Engineer: The target is a DUF3224 domain-containing protein from Pseudoalteromonas: MKWQGEFQITDWQEQTRESNVVLAGGKLTTAVVKHVYQGDIIGSGELQYSMAYDAEGSAHFSGIELIQMELGAQTHILVLSHKGKFSQGVAGSEFEVVACEPTHSILGAHGTFTSGEGGTAKYCLEKRS

The starting binder is a nanobody, numbered sequentially along its chain: QVQLVESGGGSVQAGGSLRLSCAASGVTGNLFEMGWFRQAPGKQREFVAAIIGIGGPAYYADSVKGRFTITRDNAKNTMYLQMDSLKPEDTAVYYCNARVGTGSYTSEDYWGQGTQVTVSS

A model of the two together, with the target as the first chain:
């Protein structure tokens, strides 16, 4: 089973995280990012990142996303666990659907997204039984 | 209302450099993304570069990677585009773009009036 499409970033609120650790030109942040999904997933998502930037502006991040997936008259709440990085002008994430309520066959799917232009990204999820 | 003012355009010989600025004012929402687009005569407007958030993942069109660098001063709501190794095909009107979140799943786009960049051979 496979799900694919795009999302658009519609909000990004980010704050520097205070730390007693001295970082050589880098920084730690937290971000709340909102997505609008199109394609095989239709709905909206809110992702909470922890971000670690190096001095060059590349970053490692991890976070939890809540997606409200609309399927006809029914909404499924998906929880995605993300791990990703931003490097060389491209953000990418690997993630898993770790919860889904009400349950749906997408639960346990693994996926990726890769950033495009203007705050867009392409996603693909797969599940092997 | 949000206003974007570009500056720093001009004429330069091929291989030269220019630095564009875009200052945003009147922002009442979350200005979460700033970017540059360009339009050459007789062509469609094309994406150049964008920067998101305060830590700023930066995205570039393939045609400018390695030559252009986008940065943002969050305290001033001002974005900069450093353009190095300029080529005649970089000749265009450069437009600043800003996206402002509404605190929901919608955002608003704002555009500057544009600044001319001319690169002679």
């Amino acid at each position: 089973m496979k799900w694919q499409g795009e999302f658009q970033i519609t909000d990004w609120q980010e704050q520097t995280r205070e730390s007693n650790v001295v970082l050589a030109g880098g920084k730690l942040t937290t971000a709340v990012v909102k997505h609008v999904y199109q394609g095989d997933i239709i709905g909206s998502g809110e992702l909470q990142y922890s971000m670690a930037y190096d001095a060059e502006g590349s970053a490692h991040f991890s976070g939890i996303e809540l997606i409200q997936m609309e399927l006809g008259a029914q909404t499924h709440i998906l929880v995605l666990s993300h791990k990703g990085k931003f490097s060389q002008g491209v953000a990418g994430s690997e993630f898993e659907v770790v919860a889904c309520e009400p349950t749906h066959s997408i639960l346990g799917a693994h996926g990726t997204f890769t950033s495009g232009e203007g705050g867009t990204a392409k996603y693909c999820l797969e599940k092997r039984s | 209302q949000v206003q974007l003012v570009e500056s720093g355009g001009g004429s330069v010989q091929a291989g030269g450099s220019l630095r564009l600025s875009c200052a945003a004012s009147g922002v009442t929402g979350n200005l979460f993304e700033m970017g540059w687009f360009r339009q050459a005569p007789g062509k469609q407007r094309e994406f150049v570069a964008a920067i998101i958030g305060i830590g700023g993942p930066a995205y570039y069109a393939d045609s400018v990677k390695g030559r252009f660098t986008i940065t943002r001063d969050n305290a001033k709501n001002t974005m900069y585009l450093q353009m190095d190794s300029l080529k005649p095909e970089d000749t265009a009107v450069y437009y600043c773009n800003a996206r402002v979140g509404t605190g929901s799943y919608t955002s608003e786009d704002y555009w500057g009036q544009g600044t001319q960049v001319t690169v002679s051979s």

Where do they meet?

Analyst: Along the target's strand around Trp12, extending to Lys34, Phe86 and the loop at Gly118. All structures and outcomes here are computed, with no experimental check. Each candidate is compared with the reference, the best design so far.

Engineer: The first candidate is I52L/G55K/S104T. In CDR2, Ile52 packs against the target's Ile9 and Trp12, and Gly55's backbone hydrogen-bonds to Glu14. Ser104 in CDR3 grazes Thr10 and Lys34. Is this worth keeping?

Analyst: No, predicted binding declines sharply, with no reliable pose. Lysine may not suit a backbone shaped around glycine, but the mutations can't be judged separately.

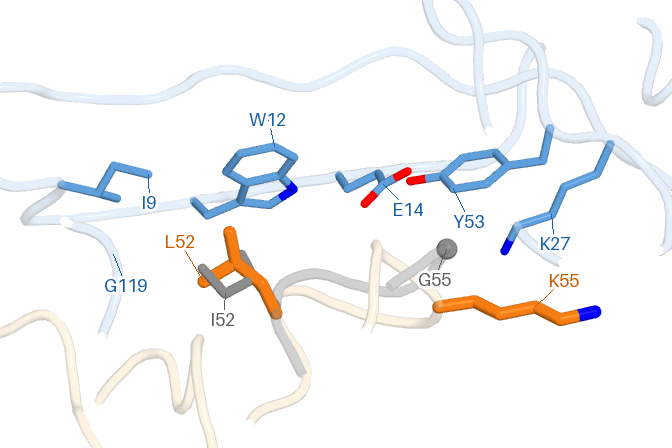
I52L and G55K near the target's Ile9, Trp12 and Glu14, with old side chains gray, new ones orange and target residues blue. Here and below, any dashes link polar atoms that lie close in one sampled model; the text counts only contacts that most of the models share.

Engineer: Asn30 in CDR1 hydrogen-bonds to the target's Asp11 and the backbone of Trp12. Could N30D weaken the interaction?

Analyst: Yes, severely, in the prediction, and the binder's placement becomes uncertain. Aspartate keeps the shape but lacks the amide's donor group, and its charge would probably repel Asp11.

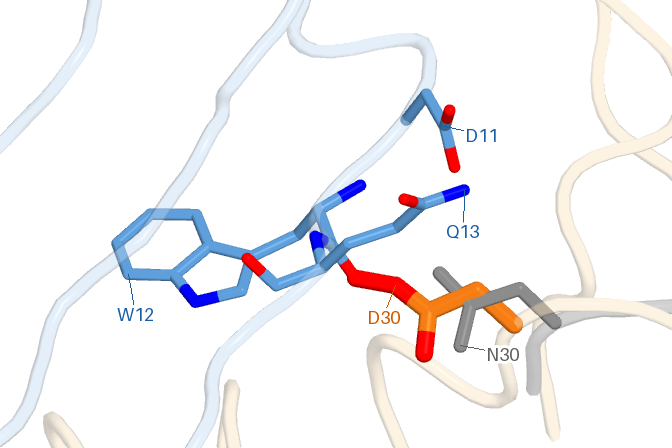
N30D beside the target's Asp11, Trp12 and Gln13.

Engineer: Arg99 in CDR3 hydrogen-bonds to the target backbone at Ile9 and Gly118. Is R99N neutral?

Analyst: No, it's predicted to be very detrimental, leaving no dependable complex. Asparagine can donate hydrogen bonds too, but is probably too short to reach those partners.

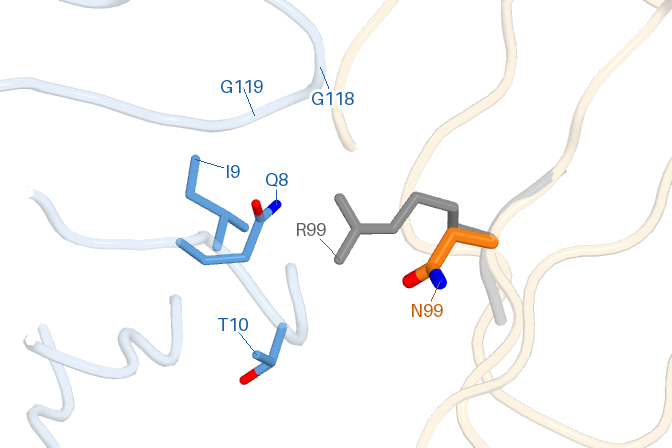
R99N with the target's Ile9 and Gly118.

Engineer: Phe32 in CDR1 lies against the target's strand from Ile9 to Trp12. Does F32L push affinity up or down?

Analyst: Far down, as modelled, with no convincing docking. Leucine is still hydrophobic, so the strand may need the ring's broad, flat face.

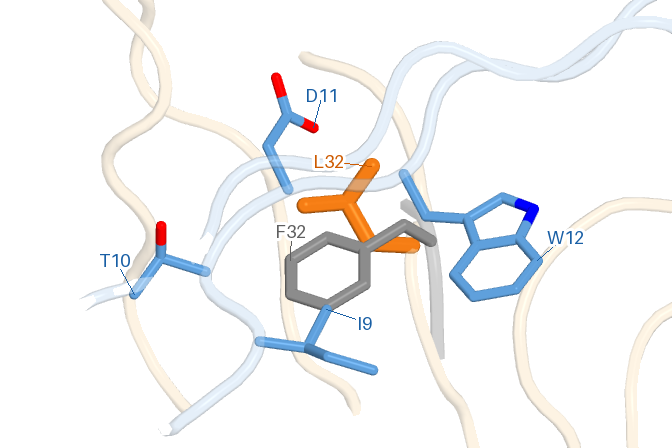
F32L against the target's Ile9 through Trp12.

Engineer: Ile54 in CDR2 packs on the target's Glu14 and Gln15, while its backbone hydrogen-bonds to Glu14 and Lys27. Would I54D be worth adopting?

Analyst: Not especially; predicted binding barely changes, so the reference stays. Asp54 retains only the backbone bond to Lys27, which suggests the isoleucine's packing isn't essential.

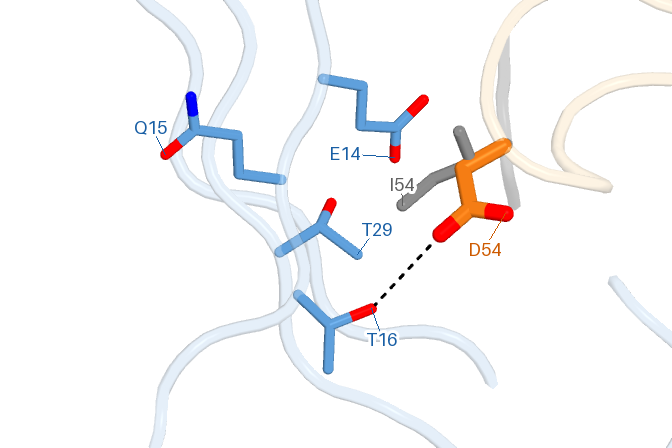
I54D near the target's Glu14, Gln15 and Thr16.

Engineer: Next is A58Y/Y59W/S107A. In CDR2, Ala58 brushes the target's Phe86 and Gly89, and Tyr59 rests on Phe86 and Ser115. Ser107 in CDR3 sits against Thr10. Could these weaken the interaction?

Analyst: Unlikely; they're predicted to strengthen it, and this becomes the reference. Tyr58 packs on Phe86, while Trp59 covers Gly89 and Gly118 and hydrogen-bonds to Gly116's backbone. Ala107 still meets Thr10, though the binder's Arg99 loses its bond to Gly118. Added aromatic surface may help, but no mutation can be credited alone.

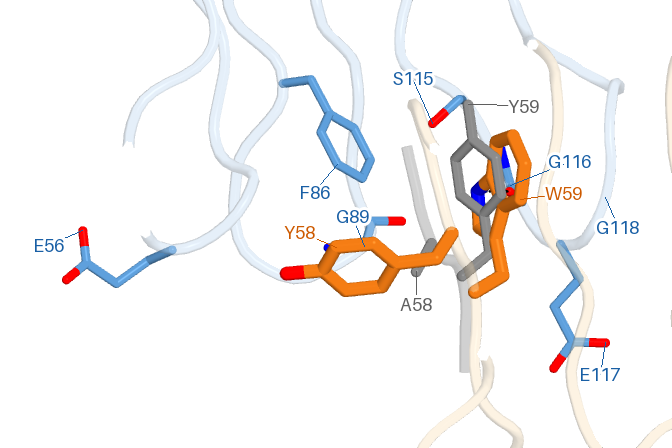
A58Y and Y59W with the target's Phe86, Gly89 and Ser115 through Gly118.

Engineer: In this reference, Phe32 covers the target's Thr10 to Trp12, Gly55 only skims Lys27, and Pro57 in CDR2 packs on Trp12 and Phe86. Is F32E/G55E/P57F neutral?

Analyst: No, it's computed to be highly detrimental, with no trustworthy pose. New negative charges near the target's Asp11 and Glu14 could be responsible, as could losing Phe32's ring. The effect of Phe57 itself is unknown.

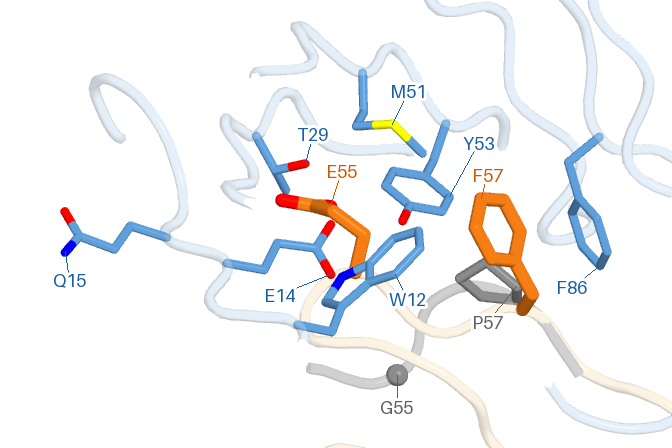
G55E and P57F near the target's Trp12, Glu14, Tyr53 and Phe86.

Engineer: Arg99 still bonds to the backbone of the target's Ile9. Which way does R99I move affinity?

Analyst: Down, by the prediction. Ile99 makes no lasting target contact, and the binder's Ile54 loses its backbone bond to Glu14. As with asparagine, the likely problem is giving up a long hydrogen-bond donor.

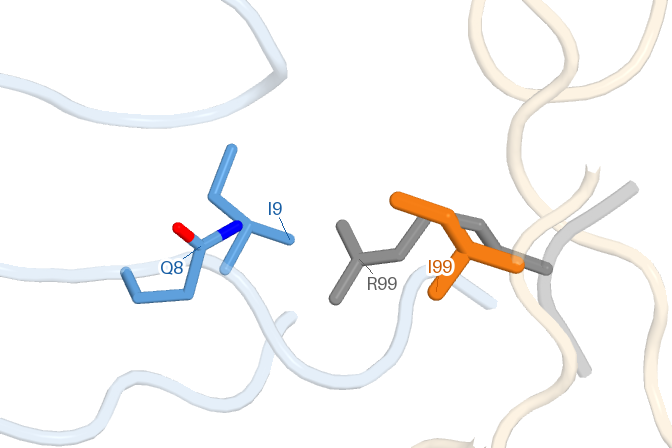
R99I beside the target's Gln8 and Ile9.

Engineer: Would F32I be worth keeping, replacing the ring that lies on the target's Thr10, Asp11 and Trp12?

Analyst: No, predicted binding falls steeply and no clear pose emerges. Like leucine, branched isoleucine seems a poor substitute for a flat ring.

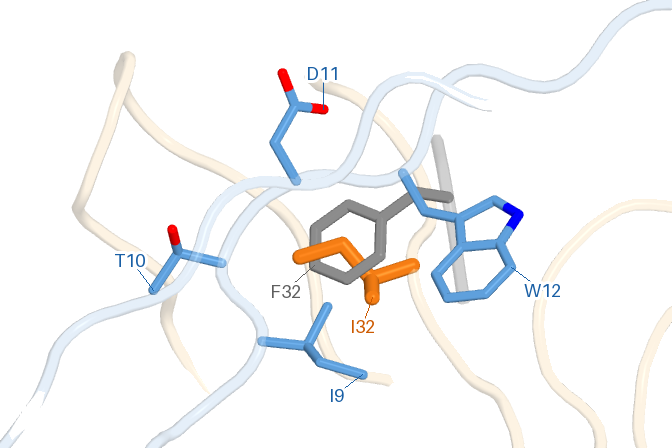
F32I against the target's Ile9 through Trp12.

Engineer: Gly53 in CDR2 has only glancing contact with the target's Trp12 and Glu14. Could G53L weaken the interaction?

Analyst: Unlikely; predicted binding stays similar, and the reference stands. Leu53 finds no steady partner. The binder's framework Phe47 gains packing on Gly118, but Ile52 leaves Ile9, Ile54 loses its backbone bonds, and Arg72 nears the target's like-charged Lys27. These contacts don't explain the even outcome.

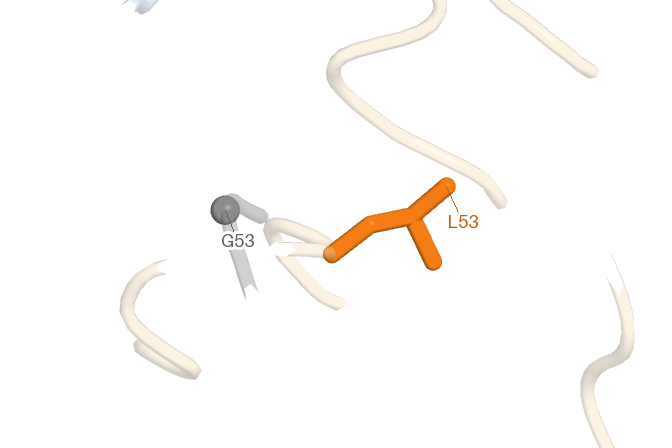
G53L, with no target residue close enough to be drawn.

Engineer: Is N30I neutral, given Asn30's hydrogen bonds to the target's Asp11 and Trp12 backbone?

Analyst: No, it's predicted to be very harmful, with no credible placement. Isoleucine's side chain can't hydrogen-bond. Taken with the aspartate result, that suggests this spot needs a neutral polar donor.

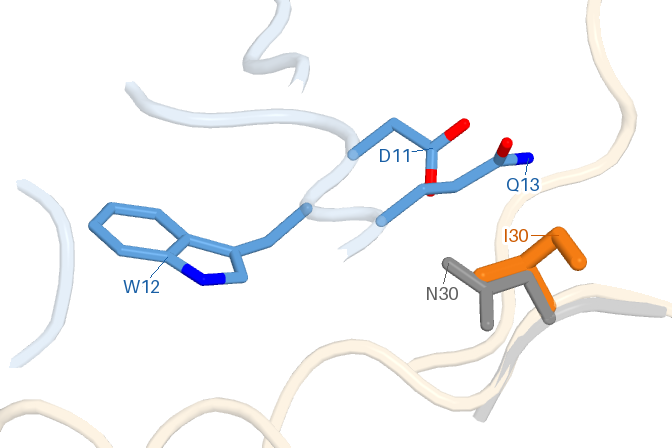
N30I beside the target's Asp11, Trp12 and Gln13.

Engineer: Pro57 packs on the target's Trp12 and Phe86. What's your view of P57W: affinity up or down?

Analyst: Up, by a large predicted margin, making this the reference. Trp57 keeps those partners, reaches Tyr49, Met51, Tyr53, Phe61 and Ala91, and hydrogen-bonds to Tyr53. The indole apparently fills an aromatic pocket that proline only bordered. Elsewhere, the binder's Tyr105 gains a backbone bond to Thr10, while Ile54 loses its bond to Lys27.

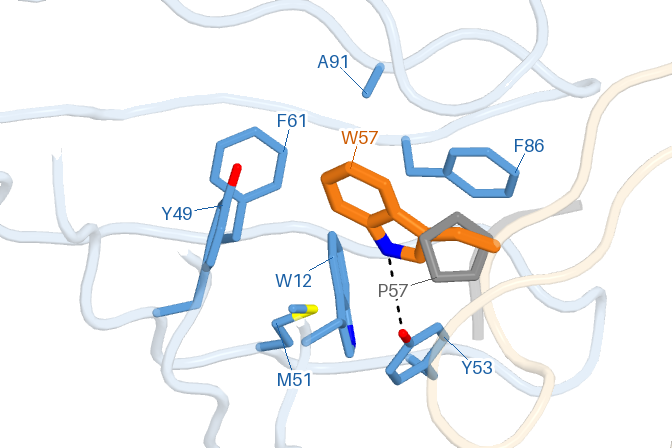
P57W among the target's Trp12, Tyr49, Met51, Tyr53, Phe61, Phe86 and Ala91.

Engineer: Then F32W/W57S/R99T. Phe32 covers the target's Ile9 to Trp12, Trp57 occupies that pocket, and Arg99 bonds to Ile9's backbone. Is it worth adopting?

Analyst: No, modelled binding drops heavily, without a settled pose. Serine would leave the pocket largely empty, and threonine lacks arginine's reach. With those changes alongside it, Trp32 can't be judged.

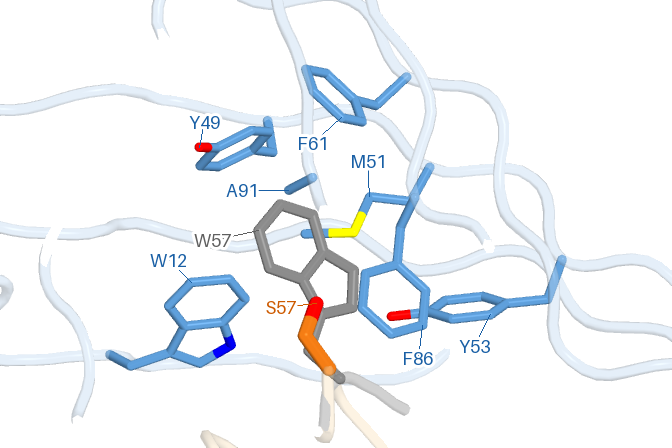
W57S with the target's Trp12, Met51, Tyr53, Phe61 and Phe86.

Engineer: Could F32T alone weaken the interaction, removing the ring from the target's Ile9 to Trp12?

Analyst: Yes, it's predicted to weaken it. Thr32 packs on just Asp11 and Trp12 and hydrogen-bonds to Asp11. The binder's Glu33 gains a bond to Gly119's backbone, but Arg99 releases Ile9. A pose survives, unlike with leucine or isoleucine, perhaps thanks to the hydroxyl or to Trp57 now anchoring the binder.

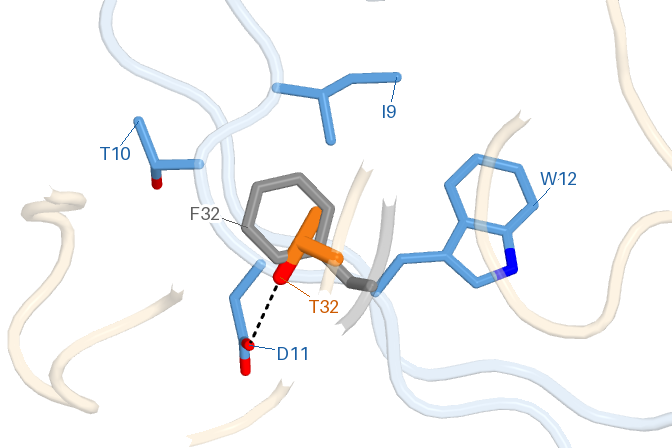
F32T against the target's Ile9 through Trp12.

Engineer: Trp59 now packs on the target's Ser115 and hydrogen-bonds to it and to Gly116's backbone. Is W59S neutral?

Analyst: No, it's predicted to be beneficial, and it becomes the reference. Ser59 hydrogen-bonds to Gly118's backbone. The binder's Ile54 gains packing on Gln15 and Gly55 a backbone bond to Glu14, though Ile52 loses Ile9. A small polar residue may let CDR2 settle more comfortably against the target.

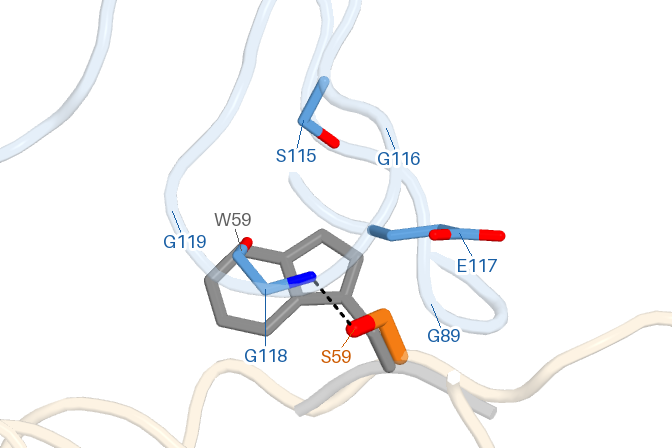
W59S beside the target's Ser115 through Gly119.

Engineer: Which design is best overall?

Analyst: That one, carrying P57W/A58Y/Y59S/S107A relative to the start. It's predicted to bind far better, with a confidently modelled interface. Its sequence is: QVQLVESGGGSVQAGGSLRLSCAASGVTGNLFEMGWFRQAPGKQREFVAAIIGIGGWYSYADSVKGRFTITRDNAKNTMYLQMDSLKPEDTAVYYCNARVGTGSYTAEDYWGQGTQVTVSS

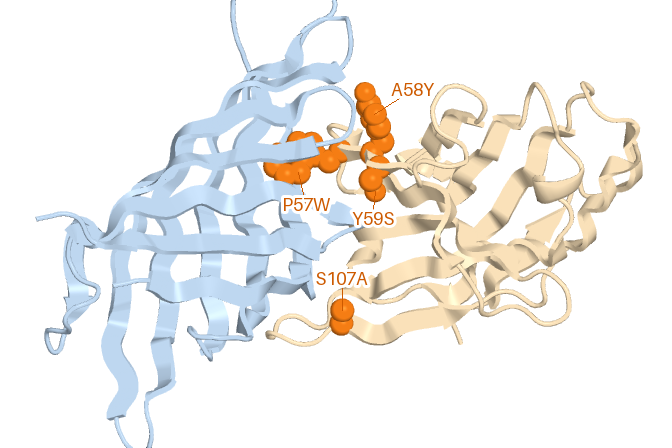
The final complex, target pale blue and binder pale orange, with side chains that differ from the start as orange spheres.

Engineer: So what does this target want from a binder?

Analyst: The predictions favor tryptophan at binder position 57, filling the pocket around the target's Trp12, Tyr53 and Phe86. Along the target's Ile9 to Trp12 strand, they favor Asn30's neutral amide, Phe32's flat ring and Arg99's long donor side chain. At 59, serine bonding to the glycine-rich loop is preferred over tryptophan. Tyr58 and Ala107 are compatible, though never assessed alone, and positions 53 and 54 each tolerate the substitution tried.

They argue against acidic or hydrophobic replacements at 30, non-aromatic residues at 32, and shorter side chains at 99, even when the swap looks as conservative as asparagine to aspartate.